Mutations in a nanobody against an ArnR1-like winged helix protein

The target was an ArnR1-like winged helix-turn-helix domain-containing protein from Acidianus, possibly just one domain of it.

Target sequence: MSERKGKLSTIKIKIITFLCVGEASFKEIKDNVNLSTDSLKFHLADLQADGIVEITKKRYHLTKEGLLLCNEYSRTNVR

Starting nanobody: DVQLVESGGGLVQPGGSLRLSCAYSGSISDIILLDWYRQAPGKERELVAGIGVDEDADADSTNYADSVKGRFTISRDSAKNTVYLQMNSLKPEDTAVYYCNALAIENGRQVEYWGQGTQVTVSS

In silico complex, binder last:
């Protein structure tokens, strides 16, 4: 759990890619990545636990570590 | 300190109606979702209805499980910190414990709260 690996699920990559351009509310993320409520709750909690996502005033945004991952996914054409 | 309290459950005949209430008291702030779930004996808990809380929208967004569309209505009264589930045309398959759920942001963290549940029994 605490150890970072070089692979993330396709769903998490979609969430990270969406947040790469700016912060978003839960609803904005859900509408963009087309996930069920329960699936999104799970993946956002997991990304938060891994230090990739933070929350300020009901809006989710990438941490510094999350932005580094965003750059990696840009090179792999996951935009 | 902080809790969700459901009420309004009971025994009702098929075709009848019930109104469930969920009071979210205490210091819960920054709520983003208020949902009703249900769980029948031996089955997995399922989402029944949900309401998204958006301070910038004219109206809250709602969603329903297909099995309850047209029969159940979710609403909230923000002044009373209460969410409601109006259940009409009840069927025996609606028999379950109904749980209130809130998704909130506390200290920058996503946090989920669950009520203890209220029993709804639909039987002739």
């Amino acid at each position: 759990m605490s150890e970072r690996k070089g692979k993330l699920s396709t769903i998490k990559i979609k969430i990270i890619t969406f947040l790469c351009v700016g912060e978003a509310s839960f609803k904005e993320i859900k509408d963009n990545v087309n996930l069920s409520t329960d699936s999104l709750k799970f993946h956002l909690a997991d990304l938060q636990a891994d230090g990739i996502v933070e929350i300020t005033k009901k809006r989710y945004h990438l941490t510094k570590e999350g932005l580094l991952l965003c750059n990696e996914y840009s090179r792999t054409n996951v935009r | 300190d902080v809790q969700l309290v459901e009420s309004g459950g009971g025994l009702v005949q098929p075709g009848g109606s019930l109104r469930l209430s969920c009071a979210y008291s205490g210091s819960i702030s920054d709520i983003i979702l208020l949902d009703w779930y249900r769980q029948a004996p031996g089955k997995e808990r399922e989402l029944v209805a949900g309401i998204g809380v958006d301070e910038d929208a004219d109206a809250d967004s709602t969603n329903y499980a297909d099995s309850v569309k047209g029969r159940f209505t979710i609403s909230r009264d923000s002044a009373k910190n209460t969410v409601y589930l109006q259940m009409n045309s009840l069927k025996p398959e609606d028999t379950a414990v109904y749980y209130c759920n809130a998704l909130a942001i506390e200290n920058g963290r996503q946090v989920e709260y669950w009520g203890q549940g209220t029993q709804v029994t639909v039987s002739s």

The site spanned target helices bearing F26, T37, D38, K41 and Q48, strand residues I55 and Y60, and loop residue K58. Numbering ran sequentially along each chain, not by an antibody scheme. Nothing was measured experimentally; all structures and binding effects were computed. Each candidate was made from the running best, initially the starting nanobody, and compared with it.

Introduced into this binder, I32Y/L103F was predicted to be a large setback for binding. I32 in CDR1 had rested against target K58, and L103 in CDR3 against target F26 and K41. The candidate could not be placed reliably on the target. Aromatic bulk may have crowded the interface, but neither mutation could be blamed individually.

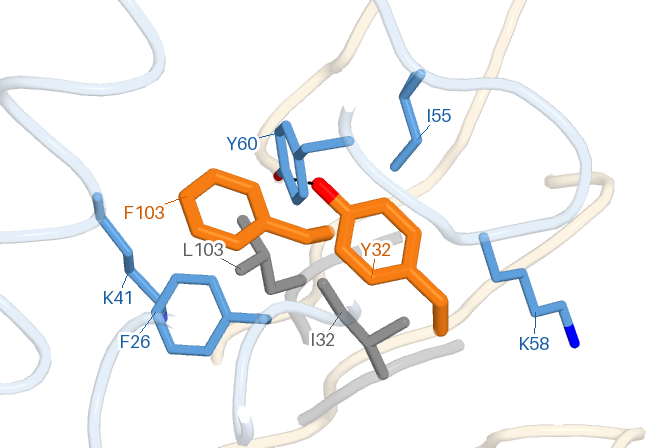
I32Y/L103F near target F26, K41 and K58, with old side chains gray, new ones orange and target residues blue. In every panel, a dashed line is a polar contact in that particular model; the text follows the consensus of the predictions, so the two can differ.

With Q110E, the binder was expected to bind the target far less avidly. Q110 in CDR3 had hydrogen-bonded to target Y60 and the K41 backbone, and through its own backbone to Q48. No dependable complex emerged. Glutamate has glutamine's shape but cannot donate a hydrogen bond to a backbone carbonyl, a plausible cause.

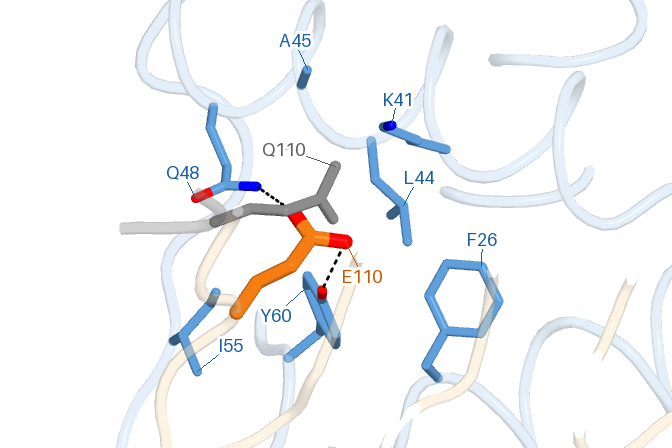
Q110E with target K41, Q48 and Y60.

For binding to the target, D30P/L103D was computed to be highly detrimental. Binder D30 had lain against target K58, and the new binding geometry was uncertain. Proline may have distorted CDR1, or aspartate may have suited the ring of target F26 poorly.

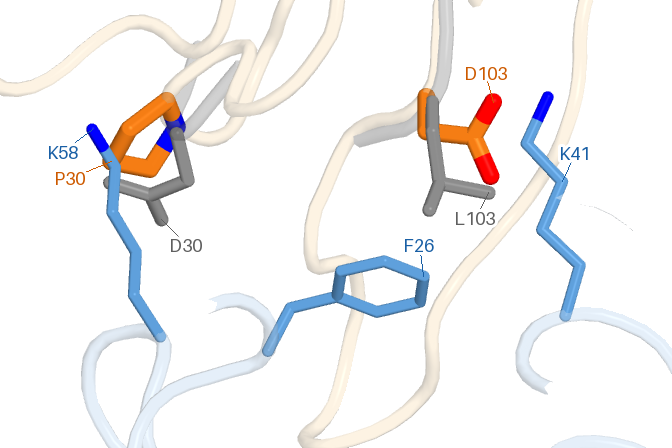
D30P/L103D laid onto the earlier design's pose, with target F26, K41 and K58.

D35L/N101W was a severe setback for predicted binding. Binder D35 had formed a salt bridge with target K41, and binder N101 a hydrogen bond to the same lysine. No trustworthy arrangement was found, perhaps because two polar partners of a charged group had become hydrophobic at once.

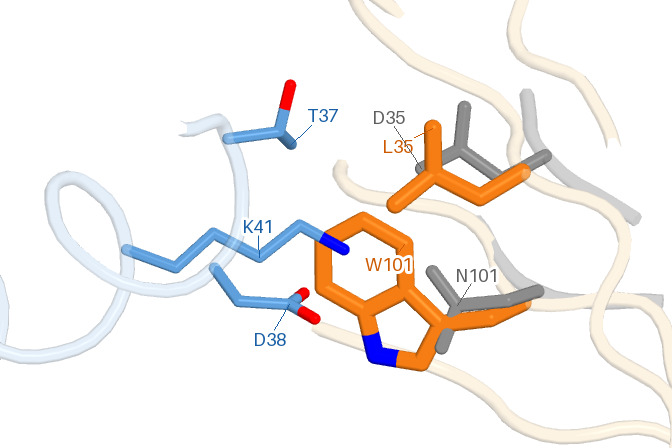
D35L/N101W laid onto the earlier design's pose, with target T37, D38 and K41.

With L103E, the binder was predicted to bind much less avidly. Leucine's packing against target F26 and K41 gave way to an unresolved complex. A nearby lysine might seem to invite an acid, but this position probably needed nonpolar surface for the ring and the lysine's hydrocarbon stem.

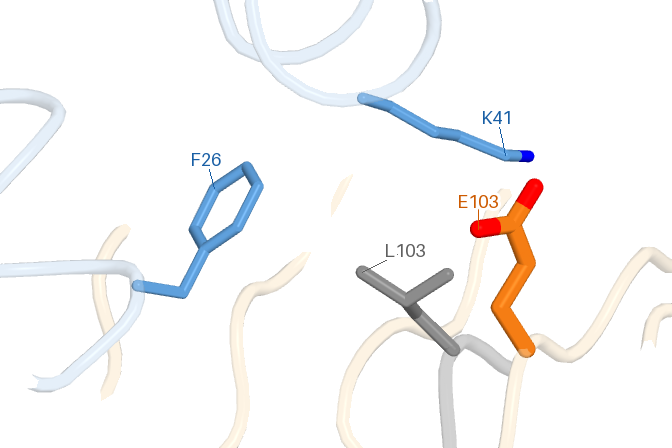
L103E beside target F26 and K41.

For modelled binding, Q110L was strongly detrimental. Leucine could not reproduce the side-chain hydrogen bonds to target Y60 and the K41 backbone, and the binder had no convincing placement. Together with Q110E, this suggested a need for the amide itself.

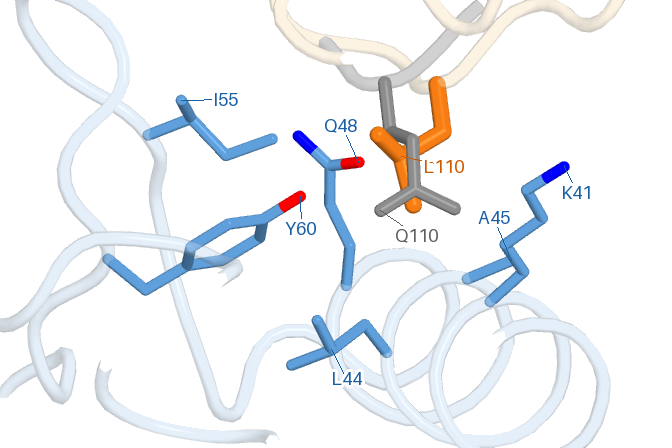
Q110L among target K41, L44, Q48 and Y60.

Introduced together, I31Y/N101Y was a major setback for computed binding. Binder I31 had hydrogen-bonded through its backbone to target K58, and the new contacts could not be determined. As with tryptophan, a large ring at binder position 101 may not have fitted beside target K41, though I31Y could also have contributed.

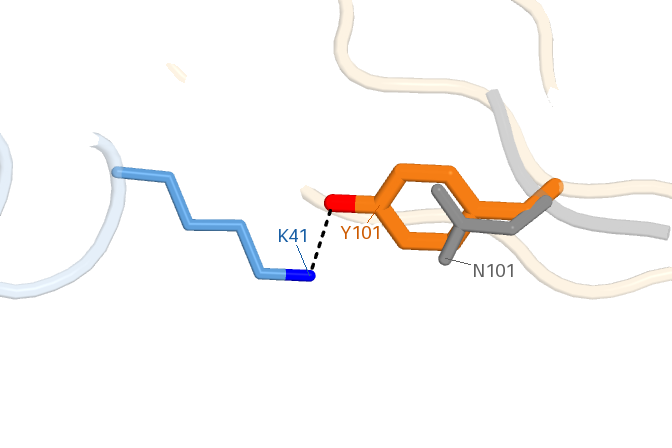
N101Y next to target K41.

With L103F/G108L, the binder was predicted to bind more avidly, and this candidate became the running best. F103 retained the packing against target F26 and K41, and L108 kept the backbone hydrogen bond to target Q48. Target K58 gained a hydrogen bond from the backbone of binder S29, while losing its interactions with binder D30, I31 and E55. Phenylalanine may have covered target F26 better, although the pair did not isolate that effect. The result also cast suspicion on I32Y in the first candidate.

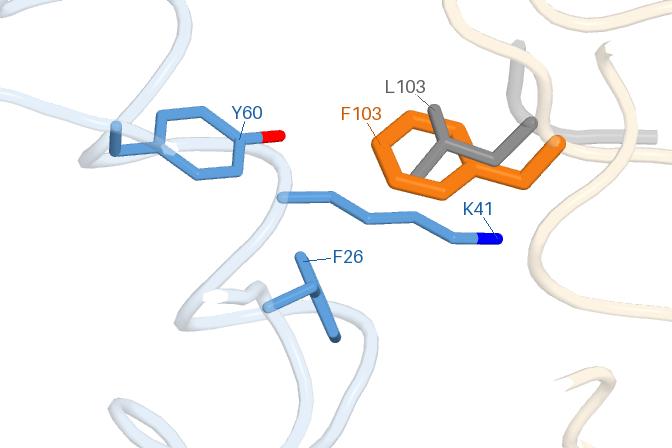
L103F with target F26, K41 and Y60.

For binding to the target, L108I was computed to be roughly neutral, and it was not kept. The hydrogen bond to target Q48 persisted, as suited a backbone interaction. Binder E55 regained its salt bridge with target K58 without evident benefit.

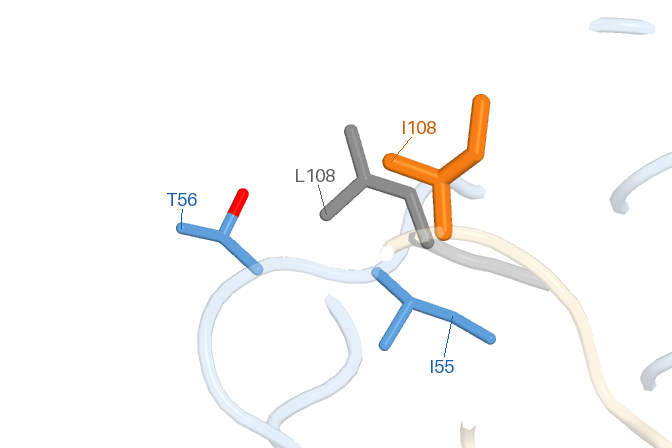
L108I near target I55 and T56.

Introduced into the running best, D30N/N101H was a large predicted setback. Binder D30 had only grazed target K58, whereas N101 had hydrogen-bonded to target K41. The complex became too uncertain to interpret. N101H seemed the likelier cause, but was not tested separately.

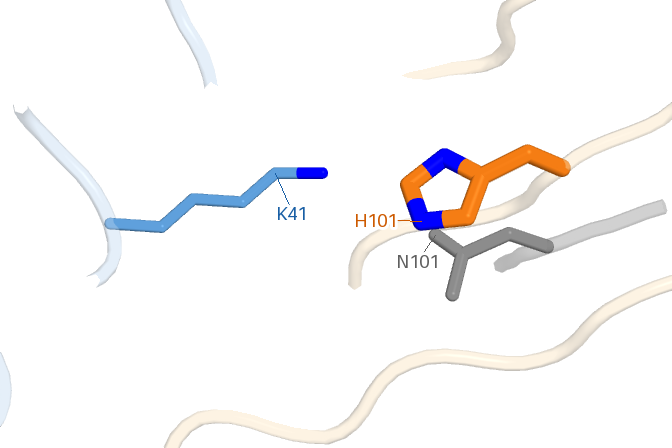
N101H beside target K41.

With E112W, the binder was expected to bind far less avidly. E112 in CDR3 had formed a salt bridge with target K41, and the mutant found no reliable position on the target. Lost charge pairing, added bulk or both could have been responsible.

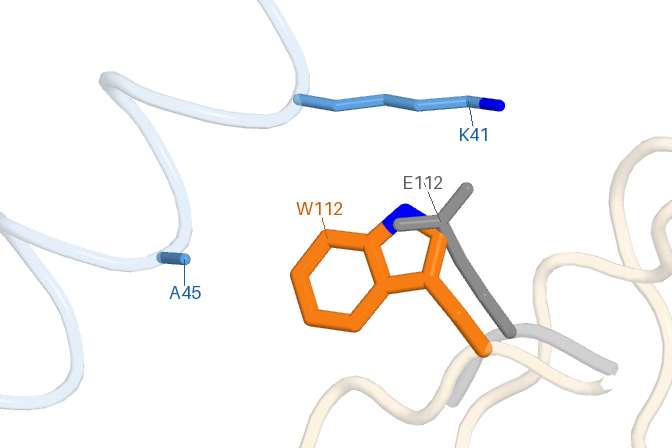
E112W with target K41 and A45.

For predicted binding, E55D was beneficial, and it was carried forward. E55 in CDR2 had made no consistent contact in the running best, and D55 merely brushed target K58. The shorter side chain kept a negative charge near that lysine, but so faint a contact did not explain the gain.

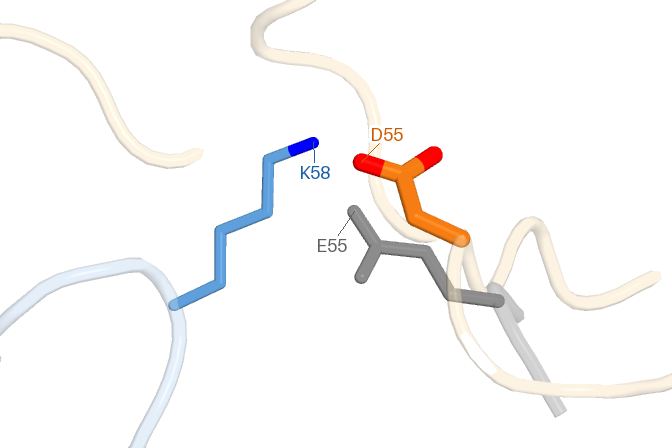
E55D near target K58.

Introduced into this binder, L33I was a setback for modelled binding. Both versions of this CDR1 residue sat against target F26, so the contacts offered no clear explanation. Isoleucine branches closer to the backbone and may have fitted less comfortably.

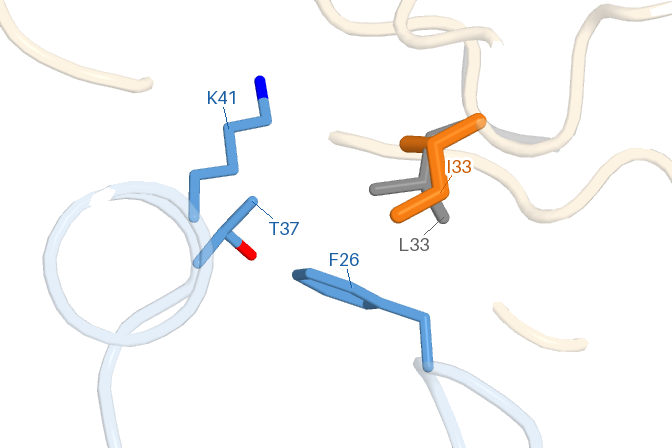
L33I with target F26, T37 and K41.

With D35W, the binder was computed to bind much less avidly. Binder D35 had by then been only lightly in touch with target T37 and K41, yet its replacement left no credible complex. There may have been too little room for tryptophan, or the acid may still have helped balance the lysine's charge.

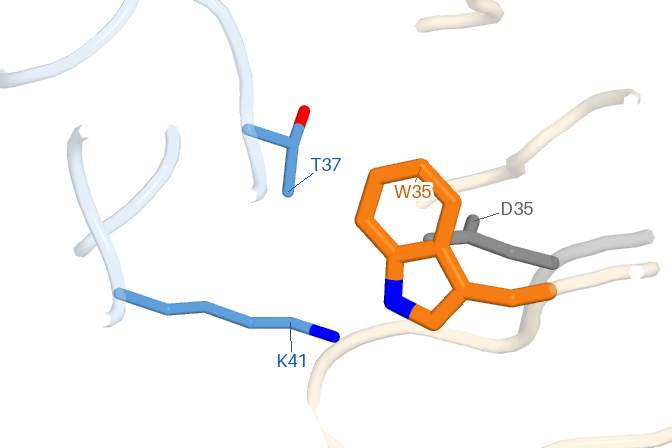
D35W beside target T37 and K41.

For binding to the target, I32V was predicted to be detrimental. Binder I32 had spanned target F26 and K58, whereas valine reached only K58. Losing a single carbon apparently left it too short to meet the ring.

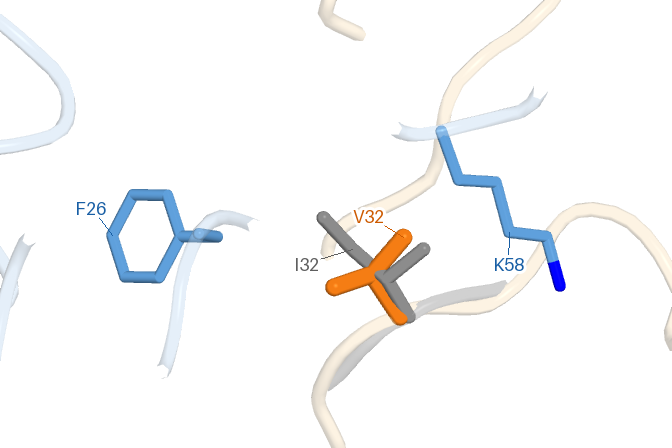
I32V with target F26 and K58.

I32L/F103S was a large setback for predicted binding. Binder L32 kept target K58 but exchanged F26 for I55, while S103 lost target F26 and scarcely reached K41. The backbone hydrogen bonds from binder S29 and L108 also disappeared. New contacts from binder I31, L33 and L47, to target K58, K41 and T37 respectively, did not compensate. Uncovering target F26 at both mutated positions was a likely cause.

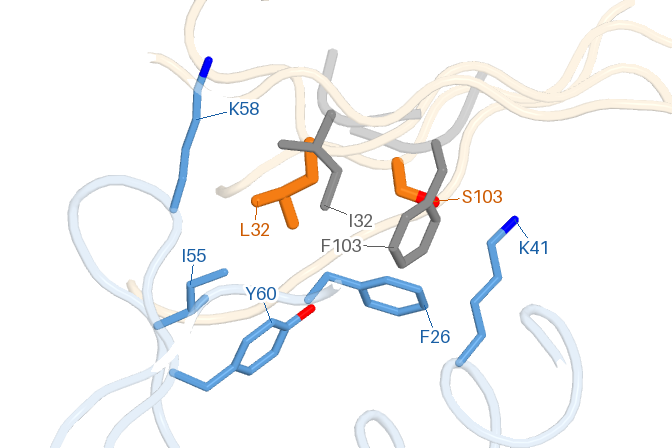
I32L/F103S among target F26, K41, I55 and K58.

With L33F/L108S, the binder was expected to bind about as before, and the running best stood. F33 extended the packing from target F26 to T37 and K41. S108 kept the bond to target Q48 and added one to the backbone of target I55. Binder D54 paired with target K58, and binder D58 met target S25 and K27, but binder I32 lost target F26. That loss may have offset the additions.

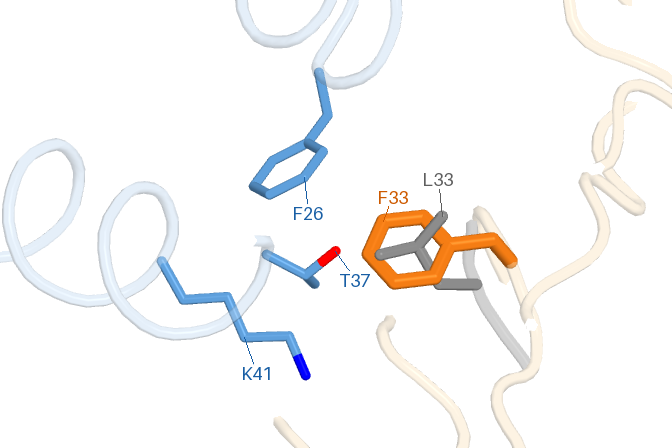
L33F near target F26, T37 and K41.

For computed binding, L108G was beneficial, and this return to the original glycine became the running best. The backbone hydrogen bond to target Q48 remained, so the contacts did not account for the gain. Glycine's flexibility may have eased the CDR3 turn. In hindsight, L103F had probably supplied the benefit of L103F/G108L.

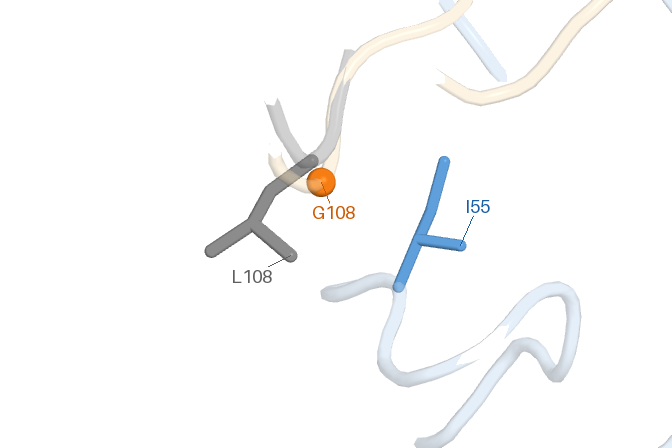
L108G beside target I55.

The overall best design differed from the start by E55D/L103F and was predicted to bind far better, with a confidently modelled interface.

Final sequence: DVQLVESGGGLVQPGGSLRLSCAYSGSISDIILLDWYRQAPGKERELVAGIGVDDDADADSTNYADSVKGRFTISRDSAKNTVYLQMNSLKPEDTAVYYCNAFAIENGRQVEYWGQGTQVTVSS

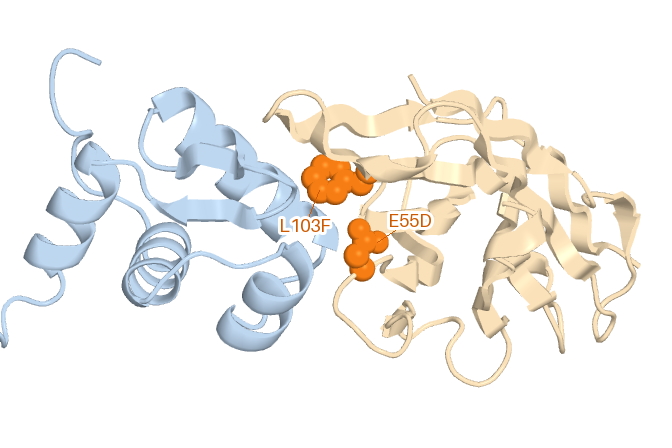
The whole final complex, with the target pale blue, the binder pale orange and the E55D/L103F side chains as orange spheres.

The predictions favored close hydrophobic cover of target F26 by binder I32, L33 and F103, with binder I105 lying against target I55 and K58. Shape appeared to matter, since even I32V and L33I lost ground. Around target K41 they favored polar partners: hydrogen bonds from binder Y37 and N101, a salt bridge from E112, and the Q110 amide linking that lysine's backbone to target Y60. In CDR2, the short acids D55 and D56 ended up paired with target K58 and R59. Binder S29 and G108 used their backbones to reach target K58 and Q48, and glycine was preferred over leucine at 108.

The predictions argued against acids at binder position 103, loss of the amide at 110, and tryptophan at 35 or 112. Rings at 101, tyrosine at 32 and serine at 103 also looked unfavorable, though they were seen only in paired mutations. Overall, they favored a binder that kept snug nonpolar side chains on target F26 while preserving the polar network around target K41.